Researcher: This site on serine acetyltransferase from Paraburkholderia is mostly loops, mixing hydrophobic side chains with charges and exposed backbone. A binder has to cover the greasy parts without stranding the polar ones.

The target sequence is: MSLWTRAKLCLIDNPRGSMMVGLYRLAHQASVKKRGLSGFNLIWAVPVLLGYKYLTELVLGYEIPAATKIGQGFRIHHGYGIVINKHAIFGKNVDIRHGVTVGCKMLTDGTQGPSPVIEDDVELGANSVIIGGITIGQGAKIGAAAVVTRDVPPRAVMIGNPARQIR

The starting nanobody is: QVQLVESGGGLVQAGGSLRLSCAASGSTSSIHTMGWYRQAPGKQRDFLAVIVSSGRTAYADSVKGRFTISRDNAKNTAYLQMNSLKVEDTAVYYCAAKRAYTGGEYYWGQGTQVTVSS

This is the structural model for those sequences.
């Protein structure tokens, strides 16, 4: 399936998710410009980032930080209740459903540890929880409500709390 | 077992640059994730940067644009190029690494001191 055909199908079949991704892409651009910018660009980038944060978190009910690195082809389904740590890394063509948490884990000394790495083509089921400096391998499928605290091999299917590989 | 050795720390004037290295040894096959953290006295350990084997990177806001993480997969070595250093960057810098698909265990180095003088 071509990139253009996939983009069209996303817009037609998933307008809310496409809007959420679009908002993220615009805010991400402002986030990049803020980092490397003179004071002039801060005049417009800061209001954009504040508006994005207010709109997404307070009005639309999700947290996908503008600074998070998310590869092309990201798809959001329903989308409310998503909470992503800004230091997480997402590959290409990741699908994510509502209520998903992608977060870091506290280290034994009480400090914040590394964040998850989500490889290409991963599917994150509704209300699943991905916690810690773990890697979710390419093409893995995380079942609804699964709680994943350990690495997941490529193409594995995970369910349950704690998550177990079933395929 | 993976052992990490940081090097390249030291004393540098504000505005200067420093390059840290983290060499991994031991059972280093399939090291997937390498990263840098720092801890100033009396403060929590802060995330700085991470690089995965594919080359994708992420940075903390406090160091974006000033620090660059890179890696040499053949040498199992990660680097942190630190430019435009500030007194606030004074800390012990730690390297961390994780193998792919081994339960999420991270290995930590002993740390290297970076001191930025005004």
């Amino acid at each position: 399936m071509s990139l253009w055909t996939r983009a069209k199908l996303c817009l037609i079949d998933n307008p809310r998710g496409s809007m959420m991704v679009g908002l993220y892409r615009l805010a991400h651009q402002a986030s990049v410009k803020k980092r490397g910018l003179s004071g002039f660009n801060l005049i417009w980038a800061v209001p954009v980032l504040l508006g994005y944060k207010y709109l997404t978190e307070l009005v639309l009910g999700y947290e996908i930080p503008a600074a998070t690195k998310i590869g092309q082809g990201f798809r959001i389904h329903h989308g409310y209740g998503i909470v992503i740590n800004k230091h997480a890394i997402f590959g290409k063509n990741v699908d994510i459903r509502h209520g998903v948490t992608v977060g870091c884990k506290m280290l034994t000394d009480g400090t914040q540890g590394p964040s998850p790495v989500i490889e290409d083509d991963v599917e994150l089921g509704a209300n699943s929880v991905i916690i810690g400096g773990i890697t979710i391998g390419q093409g893995a499928k995380i079942g609804a409500a699964a709680v994943v605290t350990r690495d997941v091999p490529p193409r594995a299917v995970m369910i349950g709390n704690p998550a177990r590989q079933i395929r | 077992q993976v052992q990490l050795v940081e090097s390249g720390g030291g004393l540098v004037q504000a505005g200067g640059s420093l390059r840290l290295s983290c060499a991994a040894s031991g059972s280093t096959s399939s090291i997937h994730t390498m990263g840098w953290y720092r801890q100033a006295p009396g403060k929590q350990r802060d995330f700085l940067a991470v690089i995965v084997s594919s080359g994708r990177t992420a940075y903390a806001d406090s160091v974006k644009g000033r620090f660059t993480i890179s890696r040499d997969n053949a040498k199992n070595t990660a680097y942190l190029q630190m430019n435009s250093l500030k007194v606030e960057d004074t800390a012990v810098y730690y390297c961390a690494a994780k193998r792919a698909y081994t339960g999420g265990e991270y290995y930590w180095g002993q740390g290297t001191q970076v001191t930025v003088s005004s």

Modeller: All structures and outcomes here are computed, not measured. Numbering runs sequentially along each chain, rather than by an antibody scheme. Each round is compared with the working design, the best so far.

Researcher: What does Y101Q do in the binder's CDR3?

Modeller: It is predicted to destabilize the complex greatly. Y101 lies against the target's T135, G137, V152, P153 and P154, with a backbone hydrogen bond to D151. With glutamine, no reliable binding arrangement emerges. A flexible, polar side chain probably cannot replace a broad ring on this proline-rich patch.

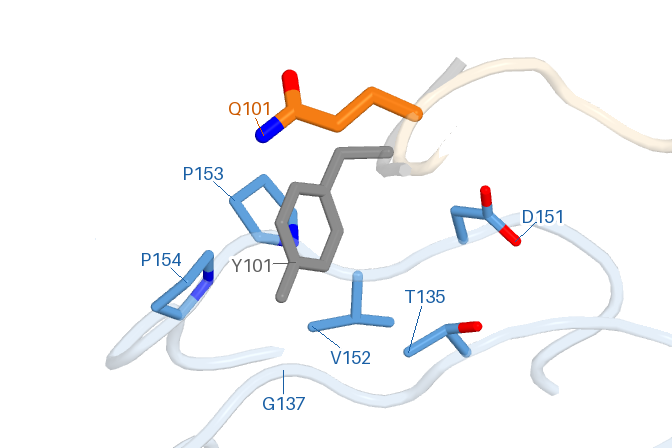
Y101Q beside target T135, G137 and D151 to P154, with the old side chain gray, the new one orange and target residues blue. Dashes in these pictures mark polar contacts in a single prediction; some don't hold up in repeat predictions, and the text doesn't count them.

Researcher: What about Y59A/Y101R/T102S/G104F?

Modeller: That ranks far lower, and its placement is uncertain. Beforehand, Y59 in CDR2 grazes the target's H87, while T102 bonds through its backbone to target D151, with G104 nearby. Losing the Y101 ring is a plausible cause, but these mutations cannot be separated.

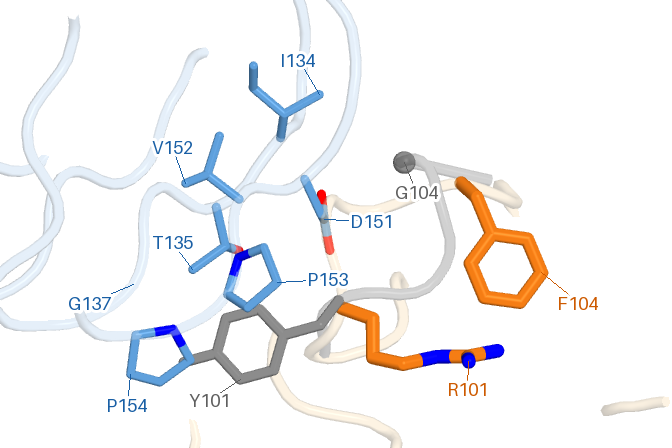
Y101R and G104F laid onto the earlier pose, near target I134, T135 and D151 to P154.

Researcher: And T33V, in CDR1?

Modeller: The predicted effect is positive, so V33 enters the working design. Both residues only brush the target's V117 and T135, and the binder's Q44 loses contact with target T111. Swapping a hydroxyl for a methyl may suit the neighbouring valine, but the contacts don't explain the gain.

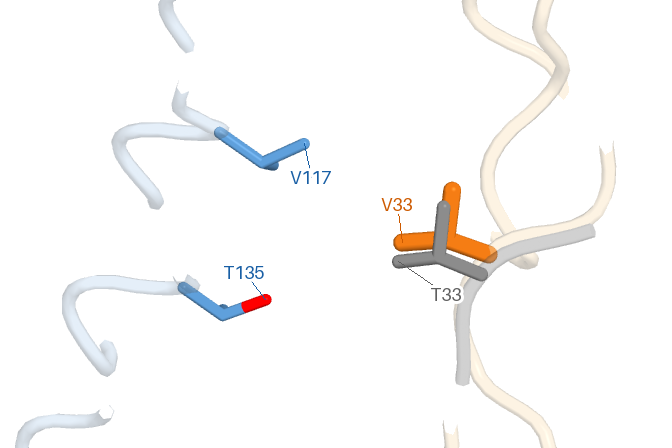
T33V beside target V117 and T135.

Researcher: How does H32R/R56P/Y59F/Y106R fare?

Modeller: It is expected to be a much weaker binder, with no dependable pose. In the working design, H32 hydrogen-bonds to target E119, R56 pairs with target D120, Y59 makes a backbone bond to target H87, and Y106 covers target P114 and G133. Proline also constrains the backbone, but no single culprit can be identified.

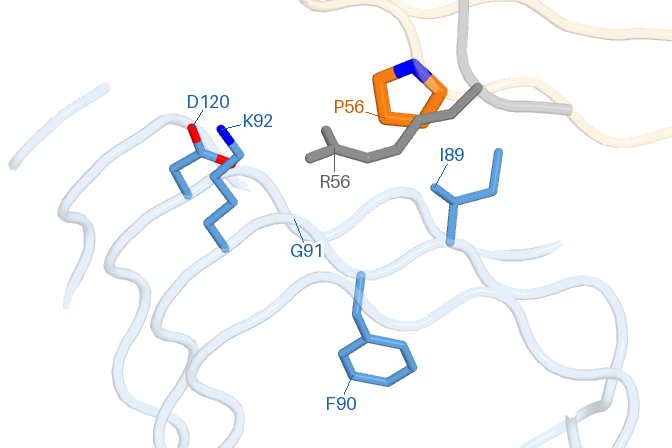
R56P near target I89, F90, G91, K92 and D120.

Researcher: What happens with T28S/V33T/R99E/T102S?

Modeller: The ranking is essentially unchanged, and the working design stays. Binder position 28 has no lasting contact, 33 and 99 remain peripheral, and serine preserves the backbone bond from 102 to target D151. The binder's H32 gains contact with target V117. Since this undoes T33V at no net cost, opposing effects may be cancelling.

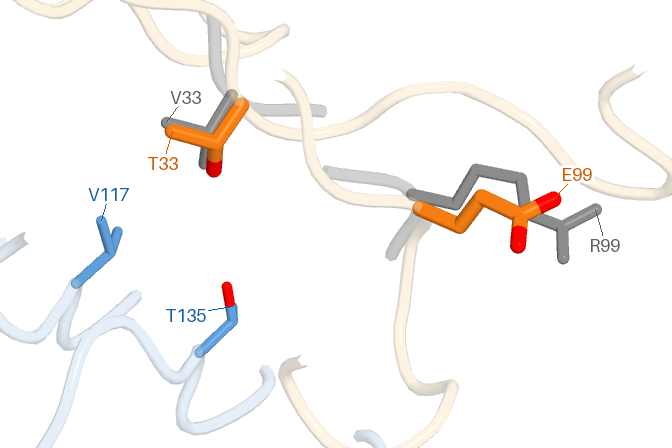
V33T and R99E, with target V117 and T135.

Researcher: What does R56Q do alone?

Modeller: It ranks lower. This CDR2 arginine rests on the target's I89 and G91 and forms a salt bridge with D120. Glutamine keeps I89 and bonds to the F90 backbone, but loses the rest, presumably because it is shorter and neutral. New contacts elsewhere, from binder Q44 to target T111 and binder Y101 to target E119, don't compensate.

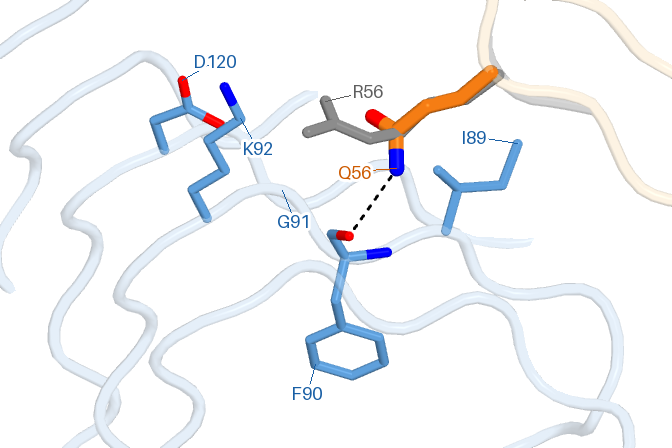
R56Q near target I89, F90, G91 and D120.

Researcher: And A100Q, in CDR3?

Modeller: The predicted effect is neutral, so alanine stays. Either residue just skims the target's D151, and the added amide finds no partner.

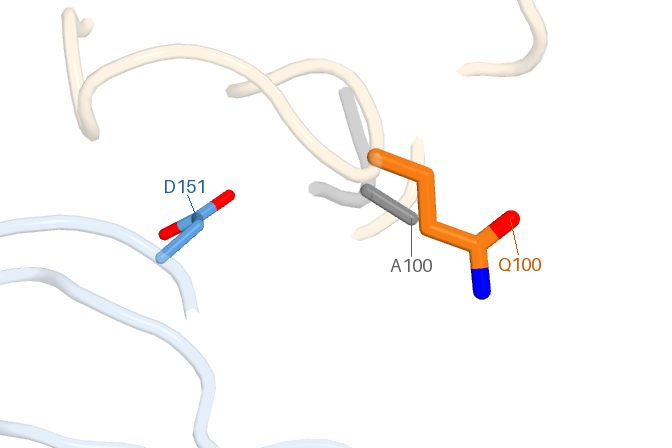
A100Q beside target D151.

Researcher: How about Y106W?

Modeller: It is predicted to stabilize the complex and is carried forward. Tryptophan retains this CDR3 position's contact with the target's P114 and G133 and adds a hydrogen bond to the G133 backbone. Its indole probably suits the spot by offering a flat face and an NH donor together. The binder's D61 also gains a salt bridge with target R35.

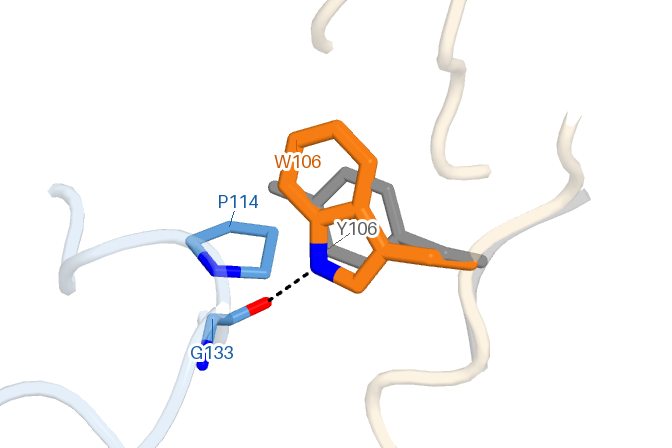
Y106W beside target P114 and G133.

Researcher: What comes of T28D/S54D/A58S/A100R?

Modeller: This ranks higher and becomes the working design. In CDR2, S58 keeps alanine's contact with target I89 and adds a hydrogen bond to target H87. R100 reaches the target's E119 for a salt bridge, and the binder's G103 and G104 gain backbone bonds to target D151. Neither new aspartate makes steady contact. R56 loses its D120 salt bridge, so that pairing appears dispensable here. The new polar contacts may explain the gain, but no mutation can be credited individually.

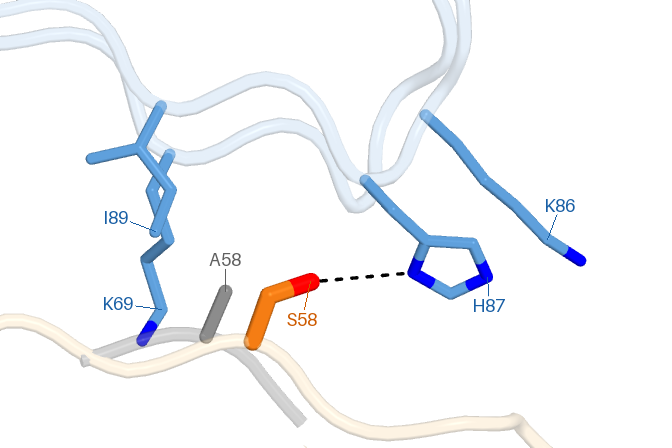
A58S near target K69, K86, H87 and I89.

Researcher: What about R56F/R100Y/Y101I/G104H?

Modeller: The predicted effect is strongly negative, and the binder has no trustworthy placement. The mutations remove the charge facing target E119, the ring covering target P153 and P154, and the arginine now bonded to the target's F90 backbone. Histidine may also crowd the loop beside target D151. Any of these could contribute.

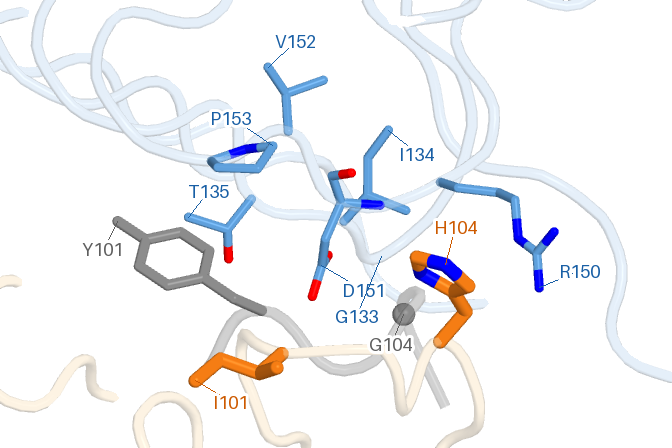
Y101I and G104H laid onto the earlier pose, near target G133 to T135 and R150 to P153.

Researcher: And going back with W106Y?

Modeller: A weaker binder is expected. Tyrosine still covers the target's P114 and G133, but the backbone hydrogen bond disappears, supporting the idea that this bond helps tryptophan.

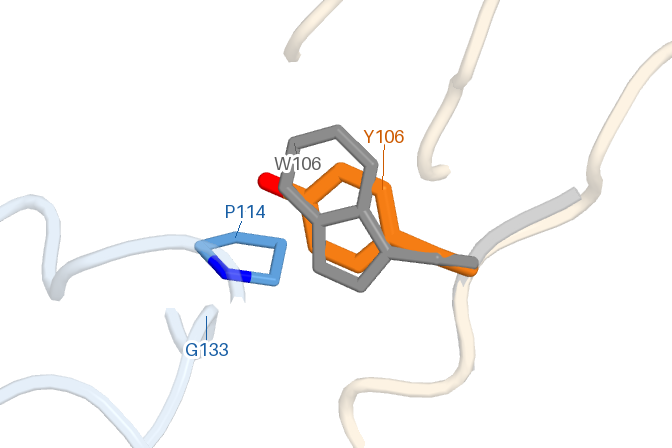
W106Y beside target P114 and G133.

Researcher: What does W106A do?

Modeller: It ranks far lower, without a convincing pose. A methyl group can neither span the target's P114 and G133 nor donate a hydrogen bond, which suggests that this side chain helps anchor the binder.

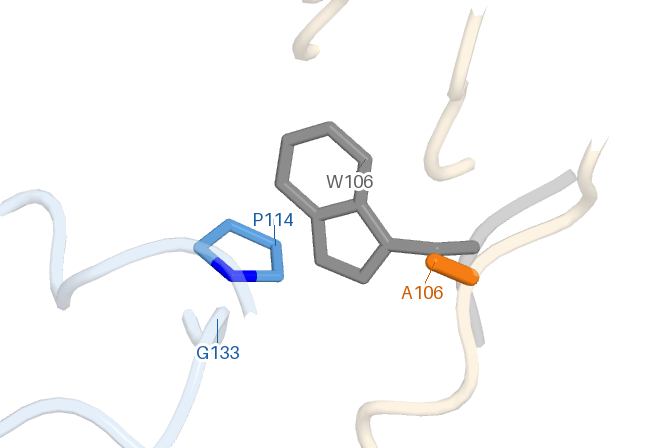
W106A beside target P114 and G133.

Researcher: And W106M?

Modeller: It is predicted to destabilize the complex severely. Methionine touches the target's P114 but loses G133 entirely. The binder's G104 also loses its bond to target D151, and relief of a like-charge approach between binder K64 and target R35 doesn't make up for it. Hydrophobicity alone seems insufficient at 106.

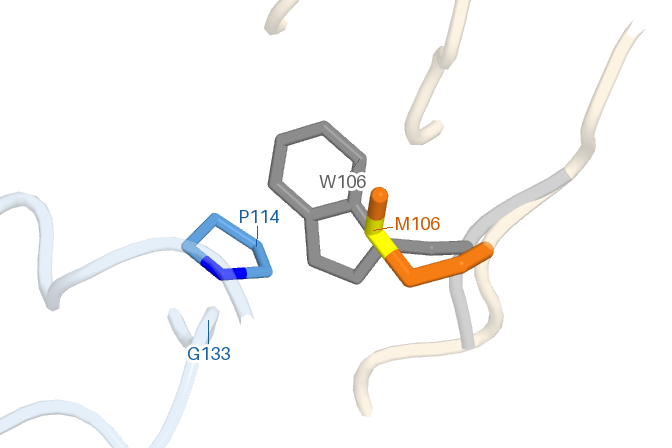
W106M beside target P114 and G133.

Researcher: How does Y59I fare?

Modeller: It ranks about level, so tyrosine is retained. Both residues make only glancing contact with the target's H87, and the ring seems to contribute little.

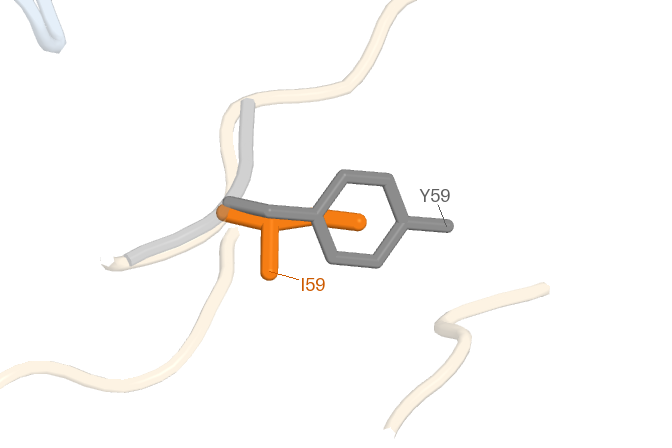
Y59I, with no target residue close enough to be drawn.

Researcher: What about R56L/Y101K/T102I/G103R?

Modeller: The complex is predicted to be greatly destabilized. L56 keeps target I89 but loses the F90 bond, and K101 leaves the proline-rich patch. Binder positions 101 to 104 all lose their backbone bonds to target D151, while R103 brings positive charge near target R150. The binder's S58 loses its bond to target H87, although K64 again moves clear of target R35. Disruption of CDR3 is a likely explanation, but the individual shares are unknown.

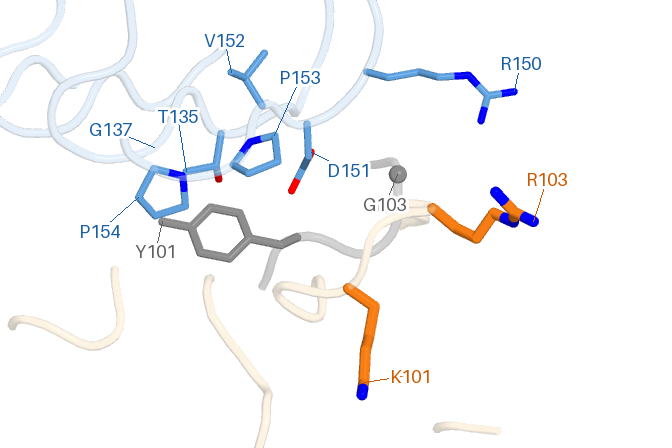
Y101K and G103R near target T135, G137 and R150 to P154.

Researcher: Which design comes out best overall?

Modeller: The one carrying T28D/T33V/S54D/A58S/A100R/Y106W. It ranks far higher than the start, and its interface is predicted with confidence.

Its sequence is: QVQLVESGGGLVQAGGSLRLSCAASGSDSSIHVMGWYRQAPGKQRDFLAVIVSDGRTSYADSVKGRFTISRDNAKNTAYLQMNSLKVEDTAVYYCAAKRRYTGGEWYWGQGTQVTVSS

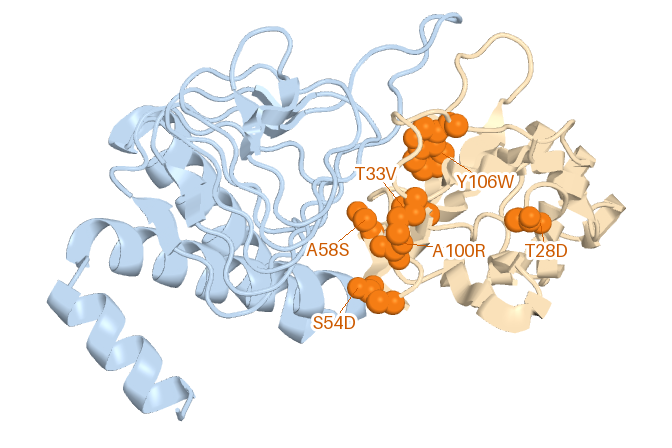
The final complex, with the target pale blue, the binder pale orange and side chains that differ from the start as orange spheres.

Researcher: So what does this target want from a binder?

Modeller: The predictions favor aromatic anchors in CDR3: tyrosine at 101 against the target's V152 to P154, and tryptophan at 106, covering target P114 and bonding to the G133 backbone. Between them, the binder's backbone holds target D151, with glycines at 103 and 104 probably leaving room. K98 also pairs with D151, while R100 and H32 engage target E119, though none of these three residues is tested alone.

In CDR2, arginine at 56 is favored over glutamine beside target I89, and valine at 33 in CDR1 is preferred to threonine as a single change. The best design also has polar contacts from S58 to target H87, T57 to target K69 and framework D61 to target K86. Binder positions 28 and 59 look tolerant.

The predictions argue against giving up either aromatic anchor for a small or flexible side chain and, less certainly, against bulk at binder positions 103 and 104 or positive charge beside the target's R150.